# Mutating a nanobody against a Sphingomonadales carrier domain

The surface this nanobody covers is a patch of loops and short helices on a carrier domain-containing protein from Sphingomonadales. It combines acidic side chains, exposed backbone and a cluster of hydrophobic residues.

Target sequence: MTREDVYAKLEPIFRELFDQYNGPITDELTANDVEQWDSLGHVQLVVALEQECGVRCAPQEVTGLPDLGALVDLFAAKTQA

Starting nanobody: QVQLQESGGGLVQAGGSLRLSCAASGSTSSMGRMGWYRQAPGKEREFVAAISRSGRTHYADSVKGRFTISRDNAKNTVYLQMNSLKPEDTAVYYCAVDGGLAIKYDYWGQGTQVTVSS

Predicted starting complex, target first:
């Protein structure tokens, strides 16, 4: 999948989980930018995206990511391997 | 877990230049959004500049055209080039790094003093 393909699957998940966030969904987003994006919300986002993309990530791959763009890059890479 | 060390502060005459550096350590992954804030005596801490991981920059109006933020992702270092310095730029300058996706807080340095004499 391309980065665009990952965003297409991510966007509806993101809007459903973080339904109070009305700003743009961009590479630069972090947990500080989205009030509902806490530890539980992060796990829910990753699990839903794994299901939509048909991949699985090790826990250490998804912890410590610097922004949403890094998460999108991880999934784009996983779906091309 | 992230430690920030600012450097490059000092005393400079009005119209002069300084370059601040801030090195981040304690993580092997890329740093996200990095930035600079400043606090003058008796004032609240104010935003100066920020740079995203991809290099998009934002500046406070008071420093636009005089200050340039940049980063070296290989070194996890952010820089602030400060030109045409004015006495009102006198402050302690703090480096900050966004905590990323799993943590809702910023990491802060201890600050470096910049003093601009008239």

All structures here are computed, and every verdict on binding comes from a predicted score for the interface, not a measurement. Numbering runs sequentially along each chain, without an antibody scheme.

At the start, the binder's CDR1 and CDR2 loops face the target's Glu28, Asp33, Pro66 and Asp67, while CDR3 lies between the target's Thr30–Trp37 and Leu65–Leu71 stretches. Mutations are always in the binder, and their contact partners in the target. Each variant is made from, and compared with, the current lead, initially the starting nanobody.

## Serine 30 to arginine, glycine 32 to alanine, serine 52 to alanine

Ser30 and Gly32 in CDR1 graze the target's Pro66, and Ser52 in CDR2 grazes Glu28. The variant is predicted to bind far more weakly and has no reliable pose. Losing glycine's flexibility might distort CDR1, but the mutations cannot be separated here.

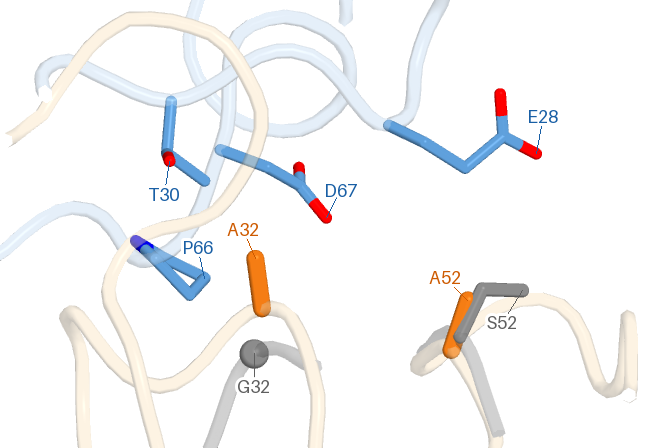
Glycine 32 to alanine and serine 52 to alanine, overlaid on the earlier pose near Glu28 and Pro66, with old side chains gray, new ones orange and target residues blue. Dashes in these pictures mark polar contacts in a single prediction; the discussion ignores those that don't recur across predictions.

## Serine 30 to arginine, aspartate 98 to glutamate, aspartate 106 to methionine

Ser30 has little contact. In CDR3, Asp98 hydrogen-bonds to the target's Thr30 and Asn32, and Asp106 to Asn32. Predicted binding is improved, making this the current lead.

Arg30 reaches the target's Gly64. Glu98 keeps the Thr30 bond despite the nearby negative charge of Asp33, while both bonds to Asn32 go. The binder's Leu101 gains backbone bonds to Ala31 and Pro66, suggesting a better-seated loop, though no single mutation can be credited.

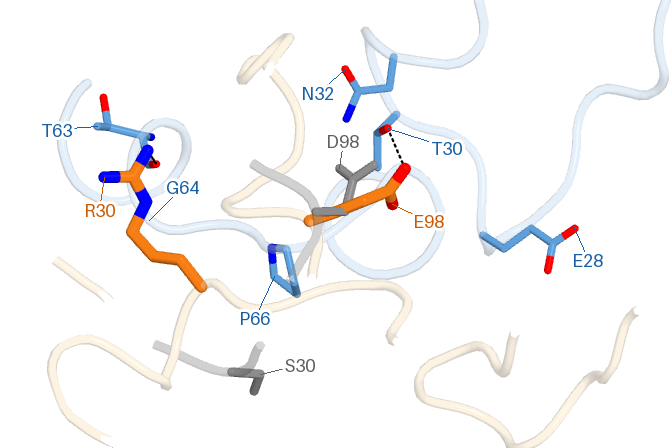
Aspartate 98 to glutamate and serine 30 to arginine, with target Thr30, Asn32 and Gly64.

## Isoleucine 103 to valine, tyrosine 105 to histidine

In CDR3, Ile103 bonds through its backbone to the target's Asn32, which Tyr105 only brushes. Predicted binding is essentially unchanged, so the lead stays. Both new residues bond to Asn32 through their backbones, which probably makes side-chain identity secondary.

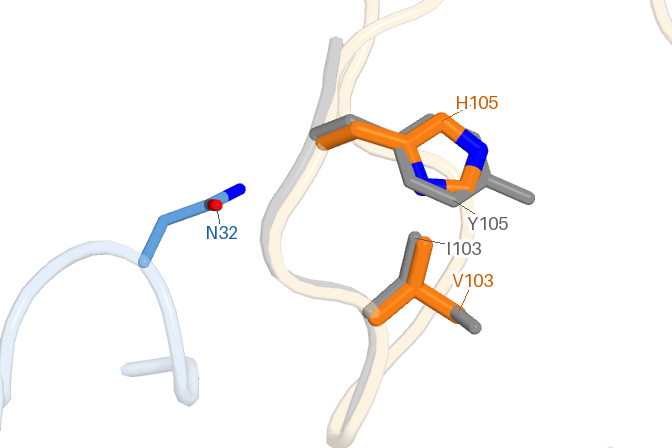
Isoleucine 103 to valine and tyrosine 105 to histidine beside target Asn32.

## Arginine 30 to glycine, glycine 100 to alanine, leucine 101 to valine

Arg30 rests on the target's Gly64, and Gly100 skims Thr30, Leu65 and Pro66. Leu101 nestles among Trp37, His42, Leu65, Asp67, Leu68 and Leu71. The modelled interaction gets much weaker, and no dependable pose emerges. Valine may be too short for this pocket, although either other mutation could contribute.

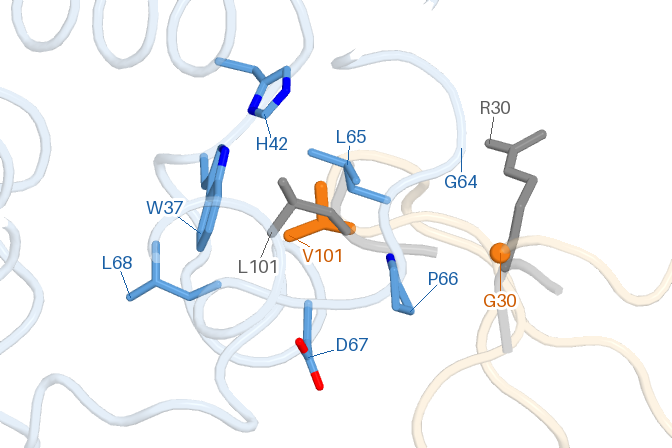
Leucine 101 to valine and arginine 30 to glycine, with target Trp37, His42 and Gly64.

## Leucine 101 to serine

Besides occupying the pocket, Leu101 makes backbone bonds to the target's Ala31, Leu65 and Pro66. This variant is far inferior by the score and cannot be placed confidently. A small polar side chain presumably leaves the hydrophobic pocket unfilled.

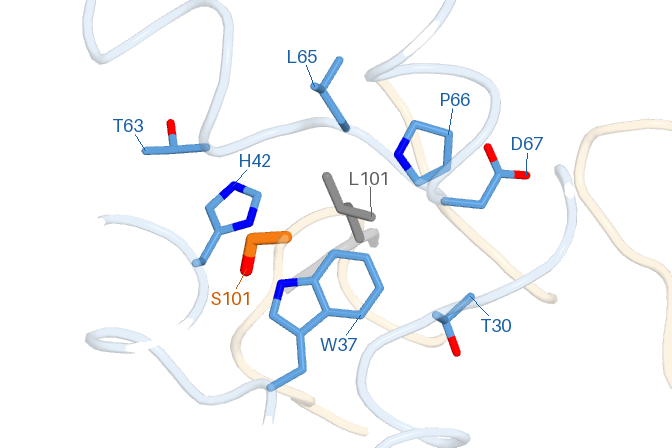
Leucine 101 to serine, with target Trp37, His42 and Leu65.

## Serine 29 to glutamate, serine 52 to alanine, arginine 53 to lysine

Both serines are peripheral, while Arg53 in CDR2 lies against the target's Pro66 and forms a salt bridge with Asp67. Predicted binding is reduced. Lys53 keeps the Pro66 contact but loses the bridge, a plausible cost even though the binder's Arg56 gains one with Glu28. Glu29 also brings negative charge toward an acidic target.

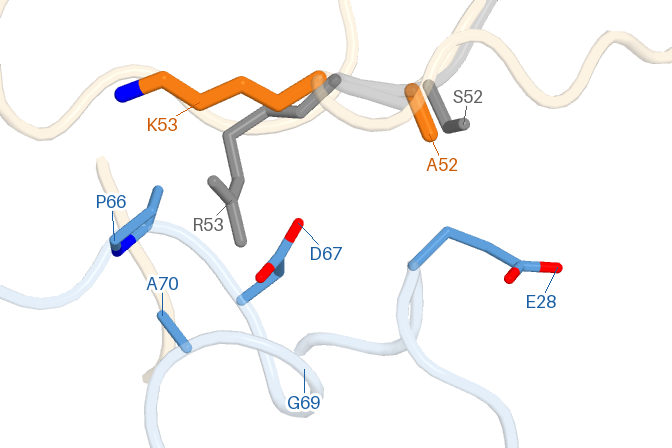
Arginine 53 to lysine and serine 52 to alanine, with target Glu28, Pro66 and Asp67.

## Tyrosine 105 to glutamine

Tyr105 makes only glancing contact with the target's Asn32. Predicted binding holds about level, and the lead is kept. Glutamine is equally detached, suggesting a tolerant position.

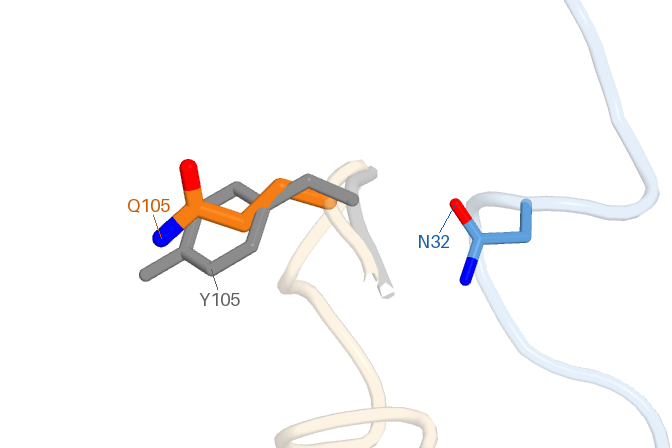
Tyrosine 105 to glutamine beside target Asn32.

## Lysine 104 to phenylalanine

Lys104 in CDR3 hydrogen-bonds to the target backbone at Ala31, Val34, Glu35 and Trp37. The variant is predicted to bind much more weakly, with no trustworthy pose. Lysine's ammonium group suits a ring of carbonyl oxygens, and phenylalanine likely fails because it cannot donate to them.

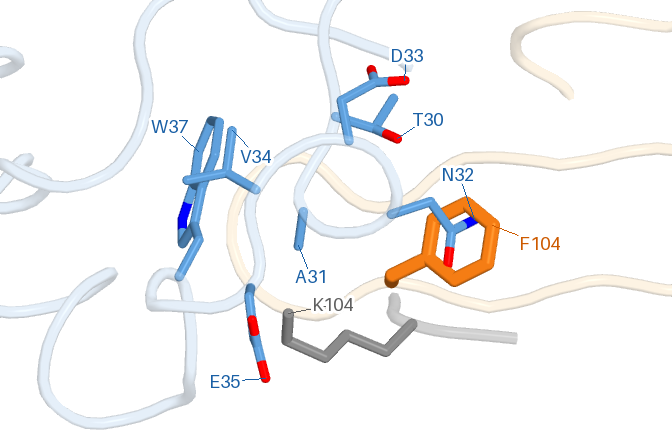
Lysine 104 to phenylalanine, overlaid on the earlier pose among target Ala31, Val34, Glu35 and Trp37.

## Arginine 33 to serine, serine 52 to histidine

The binder's Arg33, in CDR1, leans on the target's Glu28 and pairs with its Asp33; Ser52 hardly reaches Glu28. Predicted binding is sharply reduced. His52 adds contacts with Asp27, Glu28 and Asp67, but Ser33 loses the salt bridge. That loss may outweigh the gains.

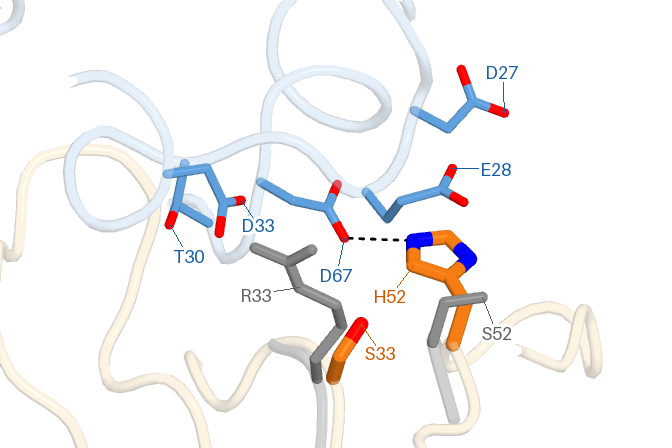
Serine 52 to histidine and arginine 33 to serine, with target Asp27, Glu28, Asp33 and Asp67.

## Methionine 31 to isoleucine, serine 52 to alanine

Met31 in CDR1 brushes the target's Pro66, and Ser52 brushes Glu28. The modelled interaction gets stronger, and this variant becomes the lead. Ala52 now sits against Glu28, while Ile31 remains marginal. Closer packing or a steadier CDR1 could be responsible.

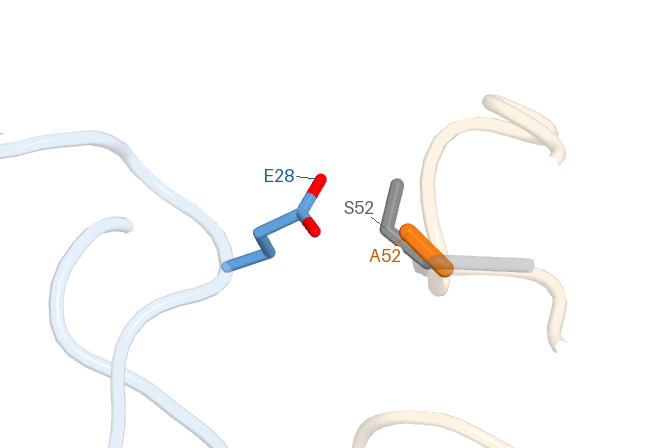
Serine 52 to alanine beside target Glu28.

## Arginine 30 to leucine, leucine 101 to threonine, lysine 104 to arginine

The old residues contact the target's Gly64, hydrophobic pocket and carbonyl ring, respectively. By the score, the variant is far inferior. Arg104 keeps the backbone bonds but no longer packs against Trp37, and Leu30 slips off Gly64. Thr101 falls short of Leu68 and Leu71, so an underfilled pocket is one likely cause.

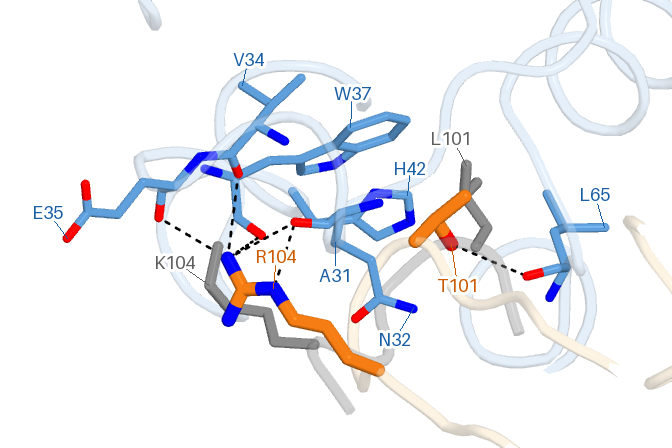
Leucine 101 to threonine and lysine 104 to arginine, with target Ala31, Trp37, His42 and Leu65.

## Isoleucine 31 to methionine, glutamate 98 to aspartate

Ile31 skims the target's Pro66, and Glu98 hydrogen-bonds to Thr30. With both starting residues restored, the design is predicted to bind more weakly. Asp98 actually regains a bond to Asn32 and Met31 stays peripheral, so the contacts do not explain the drop.

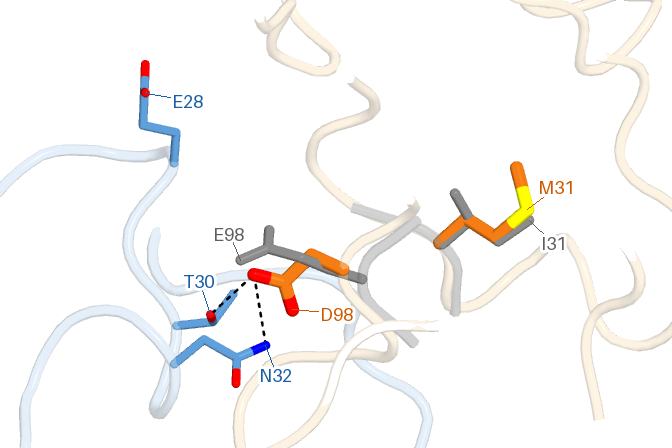
Glutamate 98 to aspartate and isoleucine 31 to methionine, with target Glu28, Thr30 and Asn32.

## Arginine 30 to tyrosine, isoleucine 31 to phenylalanine, lysine 104 to valine

Arg30 and Ile31 lie by the target's Gly64 and Pro66, while Lys104 engages the carbonyl ring. Predicted binding falls steeply, leaving no credible pose. Valine, like phenylalanine at 104, offers no side-chain donor, though the new CDR1 aromatics may also hurt.

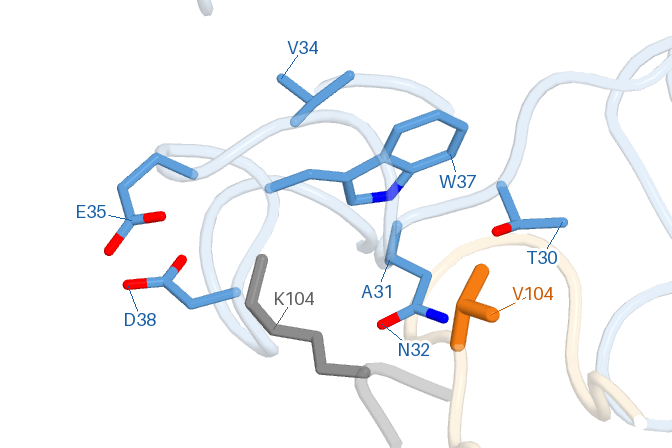
Lysine 104 to valine, overlaid on the earlier pose near target Ala31, Val34, Glu35 and Trp37.

## Arginine 30 to serine, arginine 33 to lysine, glutamate 98 to proline

Arg30 touches the target's Gly64, Arg33 now bridges both Glu28 and Asp33, and Glu98 bonds to Thr30. The modelled interaction weakens. Lys33 keeps only the Asp33 bridge, Ser30 gives up the packing on Gly64, and Pro98 loses the Thr30 bond. The cost cannot be assigned from this variant alone.

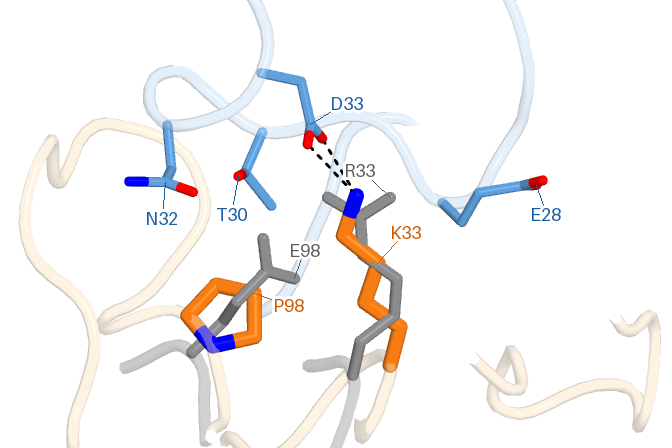
Arginine 33 to lysine and glutamate 98 to proline, with target Glu28, Thr30 and Asp33.

## Arginine 33 to lysine, leucine 101 to phenylalanine

Arg33 pairs with two target acids, and Leu101 fills the pocket. The variant is predicted to bind far more weakly. Lys33 retains the Asp33 bridge, and Phe101 keeps leucine's contacts while adding Val62. The ring may crowd the pocket: more contacts need not mean a better fit.

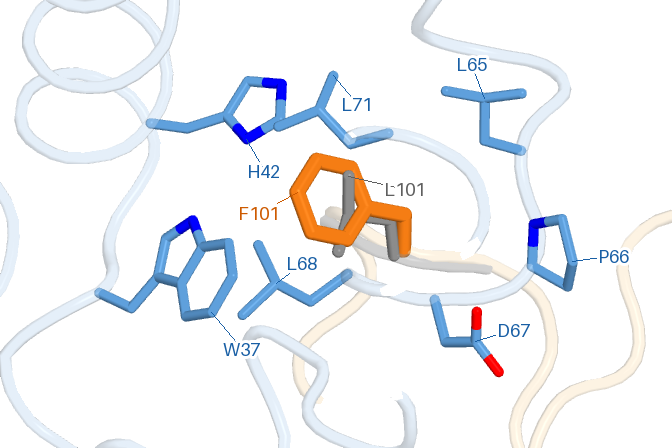
Leucine 101 to phenylalanine among target Trp37, His42, Leu65, Leu68 and Leu71.

## Arginine 56 to tyrosine, leucine 101 to tyrosine, isoleucine 103 to arginine

Arg56 in CDR2 grazes the target's Glu28, Ile103 grazes Ala31 and Asn32, and Leu101 occupies the pocket. Predicted binding is greatly reduced, and the pose is uncertain. Tyr101 may be too bulky and polar, but it is not tested alone.

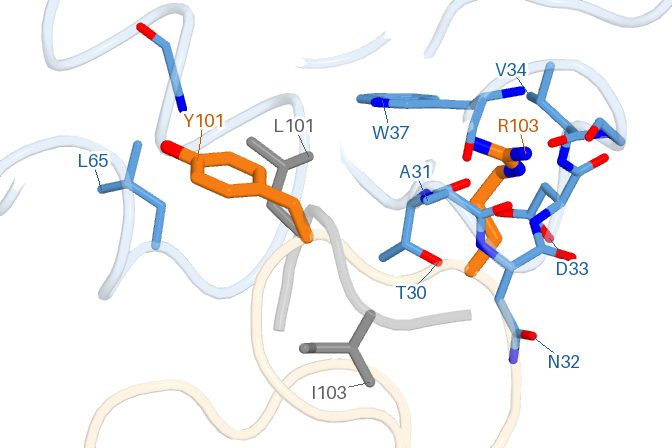
Leucine 101 to tyrosine and isoleucine 103 to arginine, overlaid on the earlier pose near target Asn32, Trp37 and Leu65.

## Isoleucine 31 to alanine, glycine 100 to proline, leucine 101 to glycine

Ile31 and Gly100 lightly touch the target's Pro66, next to the pocket holding Leu101. This variant scores as far inferior, without a convincing pose. Glycine would empty the pocket, and proline could reshape the loop.

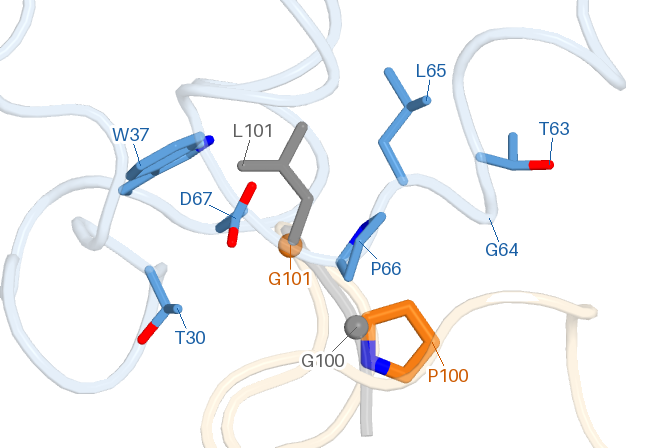
Leucine 101 to glycine and glycine 100 to proline, overlaid on the earlier pose near target Trp37, Leu65 and Pro66.

## Arginine 33 to lysine

Arg33 forms salt bridges with the target's Glu28 and Asp33. The variant is predicted to bind more tightly and takes over as lead.

Lys33 keeps the Asp33 bridge and trades the other for a hydrogen bond to Glu28's backbone, while the binder's Ile103 gains a backbone bond to Asn32. The slimmer cation may let the loops settle better. The earlier losses with Lys33 therefore point to its companions: Phe101 in one variant, and Ser30, Pro98 or both in the other.

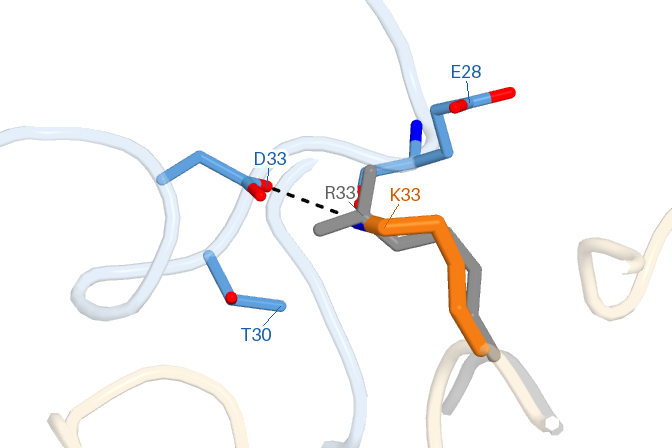
Arginine 33 to lysine, with target Glu28, Thr30 and Asp33.

## What this target wants

The best design carries Arg30, Ile31, Lys33, Ala52, Glu98 and Met106. It is far superior to the start by the score, and its interface is modelled with confidence.

Final nanobody: QVQLQESGGGLVQAGGSLRLSCAASGSTSRIGKMGWYRQAPGKEREFVAAIARSGRTHYADSVKGRFTISRDNAKNTVYLQMNSLKPEDTAVYYCAVEGGLAIKYMYWGQGTQVTVSS

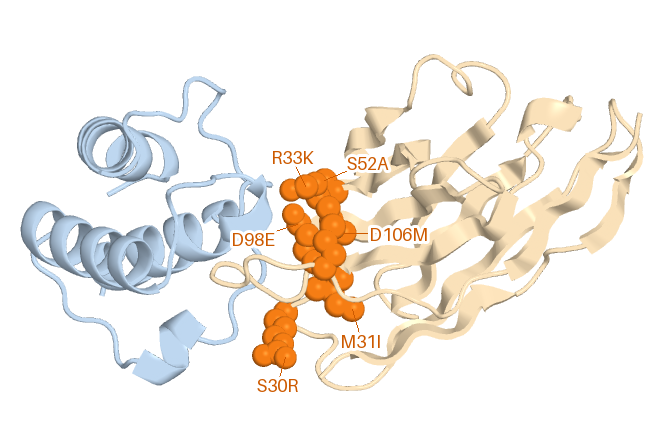
The final complex, with the target pale blue, the binder pale orange and side chains that differ from the start as orange spheres.

The predictions favor two CDR3 anchors: leucine at 101 in the target's hydrophobic pocket, and lysine at 104 donating to its backbone carbonyls. Every variant replacing either fares far worse, although many carry other mutations too.

Around these anchors, the models prefer cations facing target acids, with binder Lys33 against Asp33 and Arg53 against Asp67. They also favor Arg30, Ile31, Ala52 and Glu98, though these are supported only in combination. Binder position 105 appears tolerant, and 103 accepts valine.

The predictions argue against smaller, polar or aromatic residues at 101, nonpolar ones at 104 and, less certainly, removing the charge at 33 or replacing the glycines at 32 and 100.